We start with a nanobody placed against a protein adenylyltransferase, or possibly one domain of it.

Here is the target: MTERDEVLLVLKREVIGVKDRFGVKRIGLFGSVVRNEANHTSDLDILIEFDPATVSYQKYLDLEKFLQSLFTRPVEIVTTDGVSSYILPAISREVIWI

And here is the starting design: AVQLQASGGGFVQPGGSLRLSCAASGFTLSDYGMGWFRQAPGKEREFVSYIALRYGIPYYADSVKGRFTISRDNSKNTVYLQMNSLRAEDTATYYCAKNNEGYQGPGGRGMDYWGQGTQVTVSS

This is the structural model for those sequences.
């Protein structure tokens, strides 16, 4: 089982709880782990779409802490609303939505 | 050169309102997320509000939600913070900040330039 597959399995197991607890509409994996270019110490790149009706800075912080504790490694949360038009095509080609 | 000019601070009584402005030059405001932060003397700088690059999605600290409204006017290259129902604990220097390039977000770690700040004092 690849590192990508292991990360996806964990995210899939947790996705319903993450959506409910943190007001998340979609969660995806992208970056070097998706491309199978990462090792077990590489940062995890997680793409998050928050529900605009309930989004808050505290939920962003709490989600970051939760994901970092879940994987015991650095996690970078990128929000869908923070992806520029310049980088959007690259992310769209590789992202795996949970 | 990148510049952020914050203005609109002043003295106001509790329950009053102020509108802060952050005029940007040296970059196109609509290419970046923009944030407001504040710092009272002897305290750490804290998050106030952020307007995302896409869709204009606003983020607020819990302490200001419902009282403050962030907005932007791309034609004036300016971000605003409308502050209503002001309280003594809102007294601080308010700073606007610009996200760095690439992936952007509301946290202070994602900001690569900070304006000078404008003083807001809420006192009877």

Every structure and every shift in binding you will meet is computed, and none is confirmed by measurement. Residues are numbered sequentially along each chain, not by an antibody scheme.

The binder's CDR2 gathers around Asp81, in a loop of the target. Binder residues Ala52, Arg54 and Ile57 lie against that aspartate, Leu53 and Arg54 hydrogen-bond with it backbone to backbone, and Tyr59 bonds to its side chain. In CDR3, Tyr103 rests on the target's Phe30, Val78, Ile87 and Ile91, Gln104 pairs backbones with target Gly82, and Pro106 meets target Tyr57 and Tyr60. Each variant is built on the best design so far, which we call the incumbent, and compared with it.

## Variant 1: Arg54Pro and Ile57Leu

When you put Arg54Pro and Ile57Leu into the binder, predicted affinity falls. Both original CDR2 residues lie against target Asp81, and the variant has no reliable pose from which to read new contacts. Proline lacks an amide hydrogen, so it may disrupt the backbone pairing with that aspartate, but the leucine could share the blame.

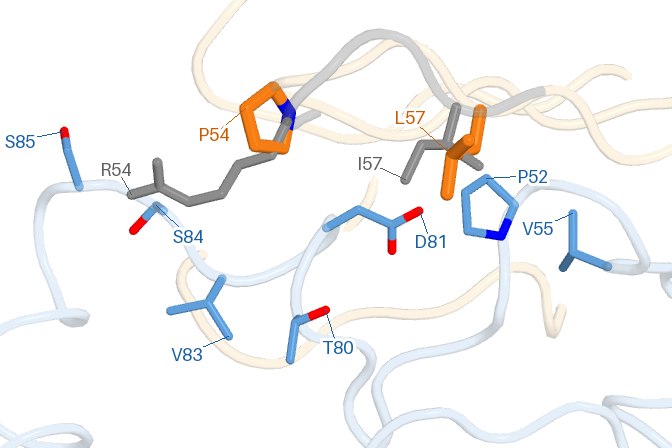
Arg54Pro and Ile57Leu, with old side chains in gray, new ones in orange, and target residues including Asp81 and Val83 in blue. In every panel, a dashed line is a polar contact in that particular model; the discussion ignores those that don't recur across predictions.

## Variant 2: Leu53His and Gly102Asp

Our model estimates that Leu53His with Gly102Asp leaves binding about the same. In CDR2, the leucine pairs backbones with target Asp81 and touches Ser84; the histidine instead touches target Gly82 and bonds to the Val83 backbone. In CDR3, Asp102 only grazes target Ile87, while its neighbor Tyr103 leaves target Ile87 and Ile91 and bonds to Asp45. Gains and losses may cancel, and we keep the starting design.

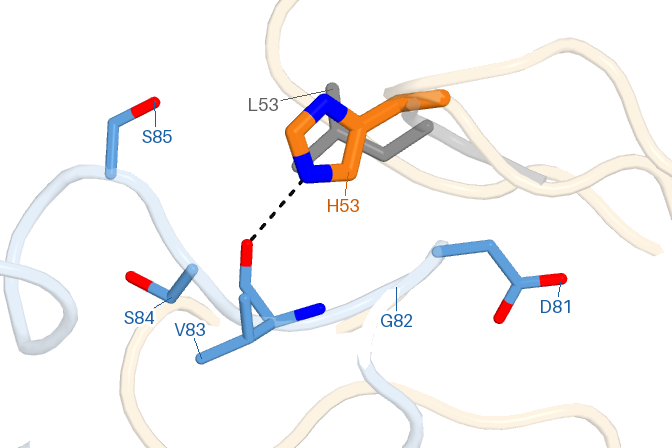
Leu53His beside target residues Asp81 through Ser85.

## Variant 3: Glu101Gly and Gln104Phe

The variant with Glu101Gly and Gln104Phe should bind far more tightly than the incumbent, and we carry both CDR3 changes forward. The pose shifts. Where the glutamine meets target Gly82, the phenylalanine lies against target Tyr57 and Tyr60, natural partners for an aromatic ring, and its backbone hydrogen-bonds to them.

Binder Glu101 has no lasting contact, whereas the glycine brushes target Val78, Val83 and Ile87, a greasy patch that probably disfavors charge. CDR1 joins in too, with Asp31 reaching target Ser85 and Tyr86. This variant alone cannot divide the credit.

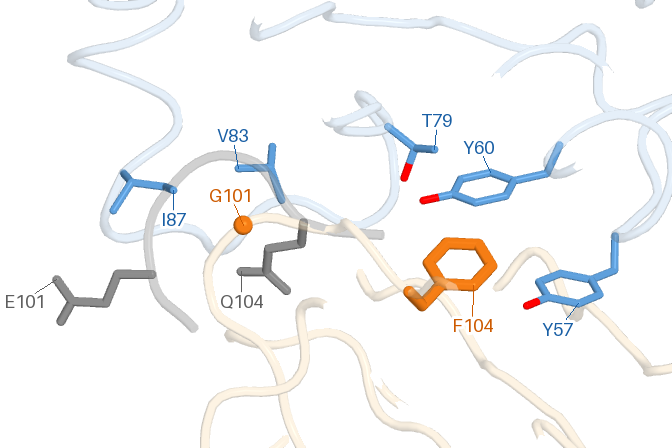
Gln104Phe and Glu101Gly near target Tyr57, Tyr60, Val83 and Ile87, with the old binder laid onto the new pose.

## Variant 4: Arg54His and Phe104Trp

If Arg54His and Phe104Trp were made, we predict that binding would be badly compromised. His54 keeps the backbone pairing with target Asp81 but lacks the arginine's reach to target Thr80 and Leu88. Trp104 still lies against target Tyr57 and Tyr60, but its backbone bond to Tyr57 goes, and binder Asp31 lets go of target Ser85. The shorter side chain, the bulkier ring or both could be responsible.

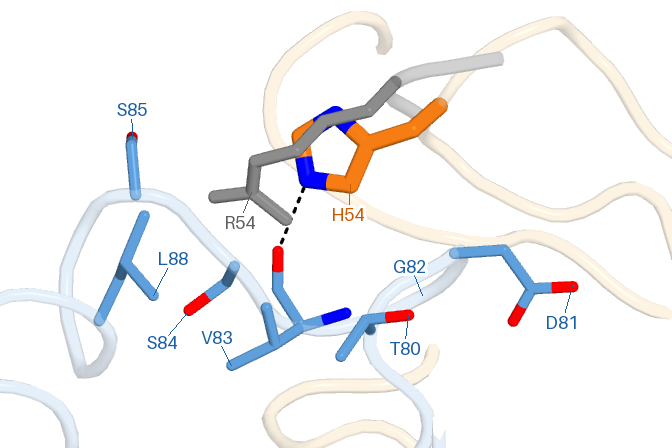
Arg54His with target Thr80, Asp81, Val83 and Leu88.

## Variant 5: Leu53His

With Leu53His alone, modelled engagement of the target intensifies, and this becomes the incumbent. The histidine keeps the leucine's contacts with target Asp81, Gly82 and Ser84 and adds a hydrogen bond to the Val83 backbone. A ring that can both pack and bond seems to suit this loop. Binder Phe104 also gains target Thr79. The earlier neutral result with this histidine may reflect the different pose or the accompanying Gly102Asp.

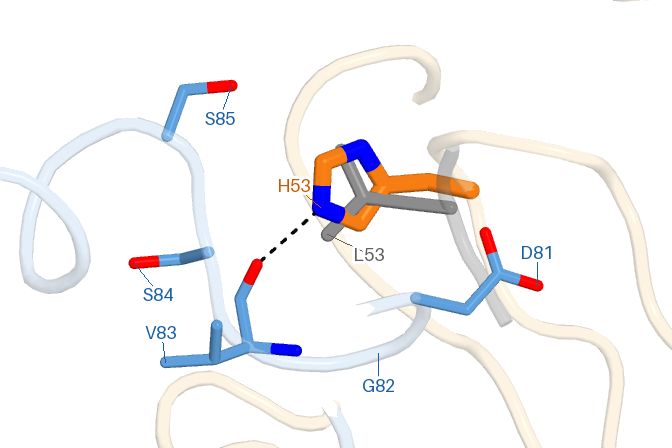
Leu53His alongside target Asp81, Gly82, Val83 and Ser84.

## Variant 6: Tyr32Gly

When you put Tyr32Gly into CDR1, computed affinity falls steeply. The tyrosine leans on target Ser84 and Tyr86, while glycine offers only a backbone bond with target Gly82. Next door, binder Asp31 loses target Tyr86 as well. The ring probably both fills space and helps position its neighbor.

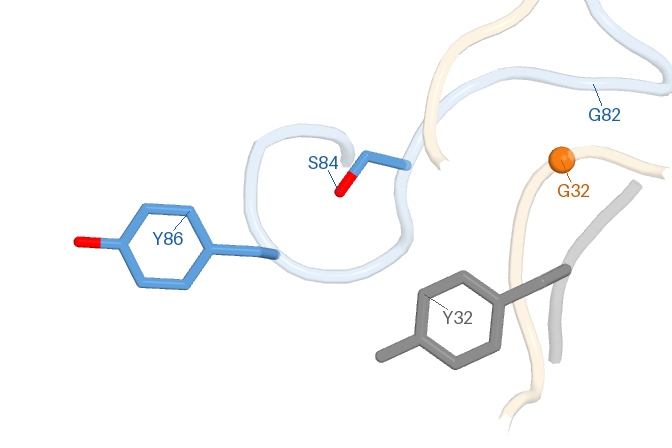
Tyr32Gly with target Gly82, Ser84 and Tyr86.

## Variant 7: Gly56Asn and Asn99His

Our model estimates that Gly56Asn and Asn99His together make little difference to binding. In CDR3, His99 settles against target Gly82, which the asparagine only skims. In CDR2, Asn56 loses the glycine's backbone bond to target Asp81. Meanwhile, target Ser85 loses binder Asp31 and gains binder Arg54. It looks like an even trade, and the incumbent stays.

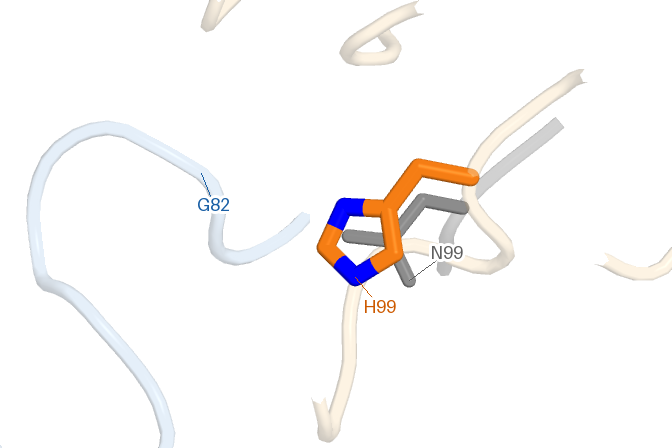
Asn99His next to target Gly82.

## Variant 8: Tyr32Val

The Tyr32Val variant should bind less tightly than the incumbent. Valine keeps this CDR1 position against target Tyr86 but gives up Ser84. In CDR3, Asn100 loses a hydrogen bond to that serine, and Gly102 and Phe104 lose contacts with target Thr79. Taken with the glycine result, this suggests that a small hydrophobic side chain does only part of the tyrosine's job.

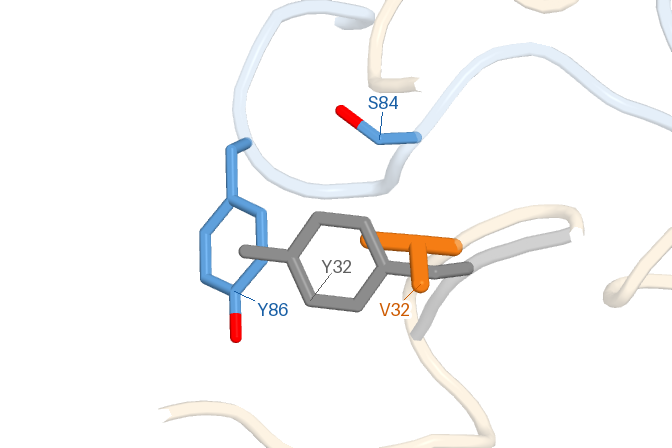
Tyr32Val beside target Ser84 and Tyr86.

## Variant 9: Phe104Gln

If Phe104Gln were made, we would expect binding to suffer. Restoring the starting glutamine keeps a backbone bond to target Tyr60 but removes the packing against target Tyr57, Tyr60 and Thr79. Binder Asp31 also parts from target Ser85. Because this change stands alone, we can infer that the phenylalanine itself contributes, probably through its flat, nonpolar face.

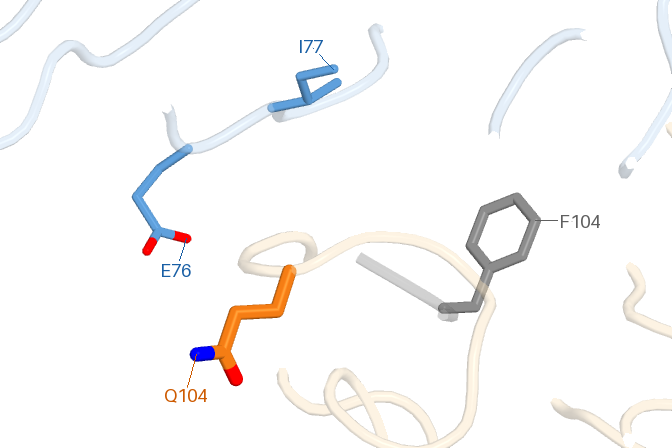
Phe104Gln near target Glu76 and Ile77, with the old binder laid onto the new pose.

## Variant 10: Asp31Leu and Phe104Arg

With Asp31Leu and Phe104Arg, predicted engagement wanes sharply. In CDR1, the aspartate hydrogen-bonds to target Ser85 and Tyr86, while the leucine finds no stable partner. Binder Arg104 gives up the aromatic packing for a salt bridge with target Glu76 and a backbone pairing with Ile77. Binder Tyr32 and His53 lose contacts too. We cannot separate the changes, but the salt bridge apparently does not cover the losses.

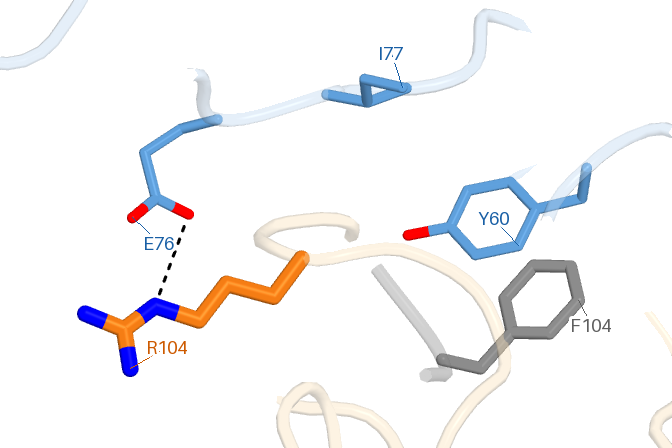
Phe104Arg with target Tyr60, Glu76 and Ile77, the old binder overlaid on the new pose.

## Variant 11: Gly33Glu and His53Ala

When you put Gly33Glu and His53Ala into the binder, expected affinity drops a long way. No trustworthy pose emerges, so we reason from the old contacts. In CDR1, Gly33 just brushes target Gly82, and a glutamate might crowd that loop or repel target Asp81. In CDR2, alanine cannot supply the histidine's side-chain bond to target Val83. Either could contribute.

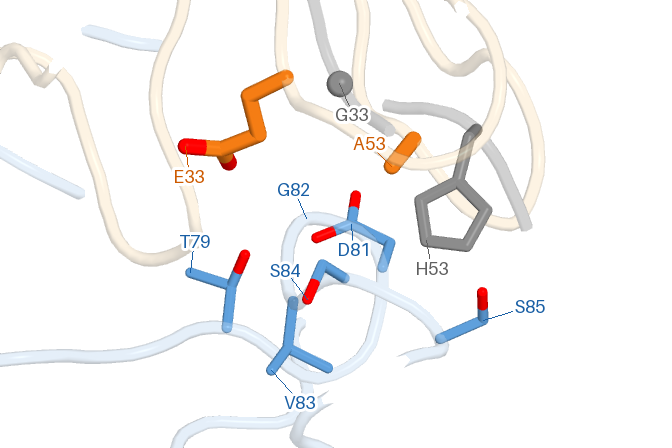
His53Ala and Gly33Glu with target Thr79 and Asp81 through Ser85.

## Variant 12: Pro106Glu

Our model estimates that Pro106Glu diminishes binding. Both residues touch target Leu61 from CDR3, and the visible loss is between binder Phe104 and target Thr79, so the contacts explain little. Perhaps proline's rigidity steadies the loop, or its nonpolar ring suits a leucine better than a charged side chain does.

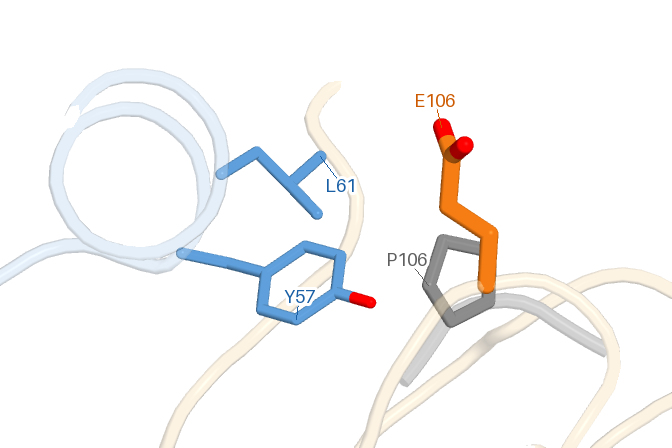
Pro106Glu near target Tyr57 and Leu61.

## Variant 13: Ala52Arg and Tyr55Arg

The variant with Ala52Arg and Tyr55Arg should bind far less tightly than the incumbent. Both original CDR2 residues sit against target Asp81, and Tyr55 also bonds to it through its backbone. Positive charge beside an aspartate sounds attractive, yet the variant cannot be placed with confidence. Crowding is a plausible cause, especially where arginine replaces alanine, though neither change is tested alone.

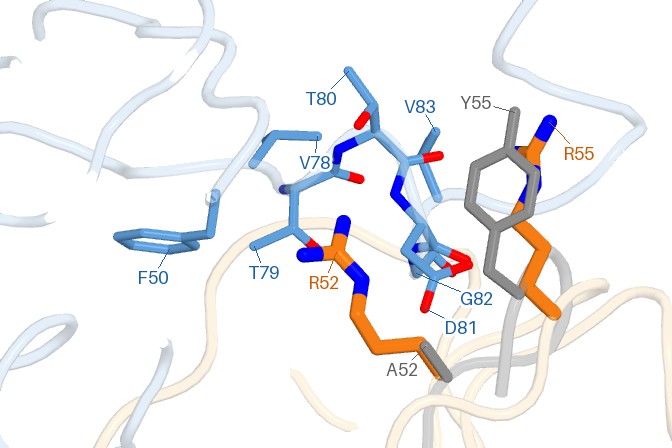
Ala52Arg and Tyr55Arg near target Phe50 and Val78 through Val83, with the variant laid onto the earlier design's pose.

## Variant 14: Phe104Glu

If Phe104Glu were made, predicted binding would be severely compromised. The ring's contacts with target Tyr57, Tyr60 and Thr79 give way to a backbone pairing with target Ile77, and binder Asp31 again loses target Ser85. A carboxylate is costly to remove from water, which likely makes it a poor substitute on this aromatic surface.

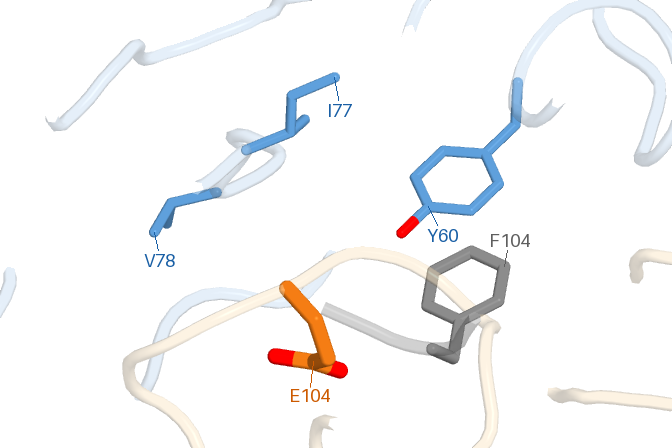
Phe104Glu with target Tyr60, Ile77 and Val78, the old binder overlaid on the new pose.

## Variant 15: Gly101Ser

With Gly101Ser, computed engagement strengthens, and we have a new incumbent. The contacts do not explain why. Like the glycine, this CDR3 serine only skims target Val78, Val83 and Ile87, and binder Gly56 and Asn100 actually lose some contact. Serine may restrain the loop while staying small enough to fit, but that is conjecture.

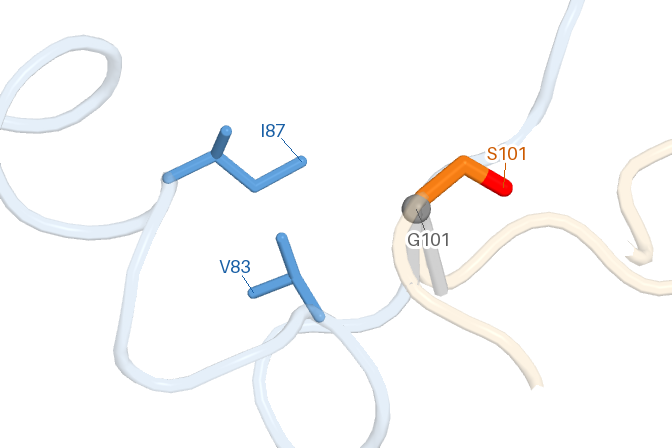
Gly101Ser beside target Val83 and Ile87.

## Variant 16: Phe104Gln with Ser101 present

When you put Phe104Gln into this incumbent, predicted affinity falls heavily. The glutamine lies against target Gly82, Val83 and Ser84, leaving the phenylalanine's site on target Tyr57, Tyr60 and Thr79. Binder Asp31 once more separates from target Ser85. That recurring loss suggests the phenylalanine helps hold a pose in which CDR1 can engage.

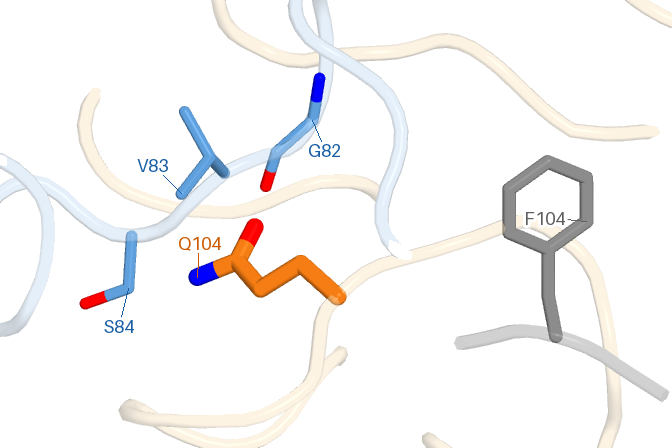
Phe104Gln near target Gly82, Val83 and Ser84, with the old binder laid onto the new pose.

## Variant 17: Asn100Val

Our model estimates that Asn100Val weakens binding. This CDR3 asparagine hydrogen-bonds to target Ser84 through both backbone and side chain. Valine still bonds through its backbone and gains contact with target Ile87, but its side chain cannot hydrogen-bond. The polar interaction appears to be worth more than the added packing, and the incumbent stands.

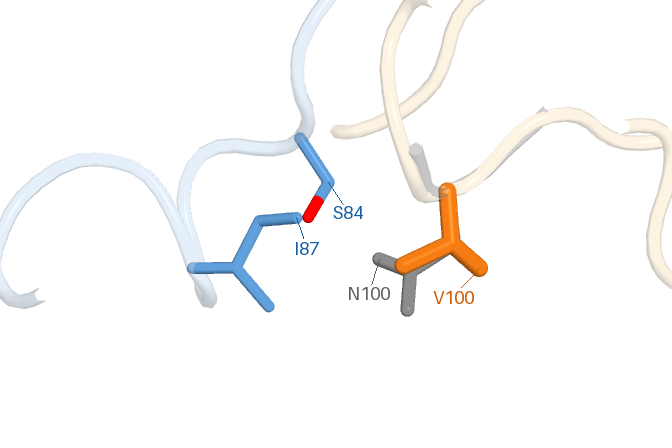
Asn100Val with target Ser84 and Ile87.

## What this target wants

The best design carries Leu53His, Glu101Ser and Gln104Phe relative to the start. It is predicted to bind far better, with a confidently modelled interface.

Here is its sequence: AVQLQASGGGFVQPGGSLRLSCAASGFTLSDYGMGWFRQAPGKEREFVSYIAHRYGIPYYADSVKGRFTISRDNSKNTVYLQMNSLRAEDTATYYCAKNNSGYFGPGGRGMDYWGQGTQVTVSS

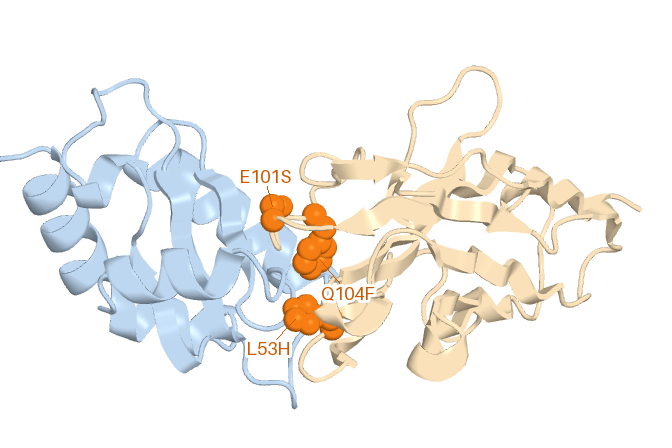
The whole final complex, with the target in pale blue, the binder in pale orange, and side chains that differ from the start as orange spheres.

The predictions favor phenylalanine at binder position 104, against the target's Tyr57, Tyr60 and Thr79. Nearby in CDR3, they favor proline at 106 against target Leu61, a small serine at 101, and an asparagine at 100 that bonds to target Ser84.

They also favor a close grip on the target loop from Asp81 to Tyr86. CDR2 surrounds the aspartate with packing and backbone hydrogen bonds, while its His53 bonds to target Val83. CDR1 supplies a polar Asp31 for target Ser85 and Tyr86, and a large aromatic Tyr32 for target Ser84 and Tyr86.

As for what to avoid in the binder, the predictions argue against glutamine or glutamate at 104, a small residue at 32, valine at 100 and glutamate at 106. Tryptophan or arginine at 104, arginines at 52 and 55, alanine at 53, and the replacements tried for Asp31, Gly33, Arg54 and Ile57 also fare poorly, but only in paired changes, so their individual costs remain uncertain.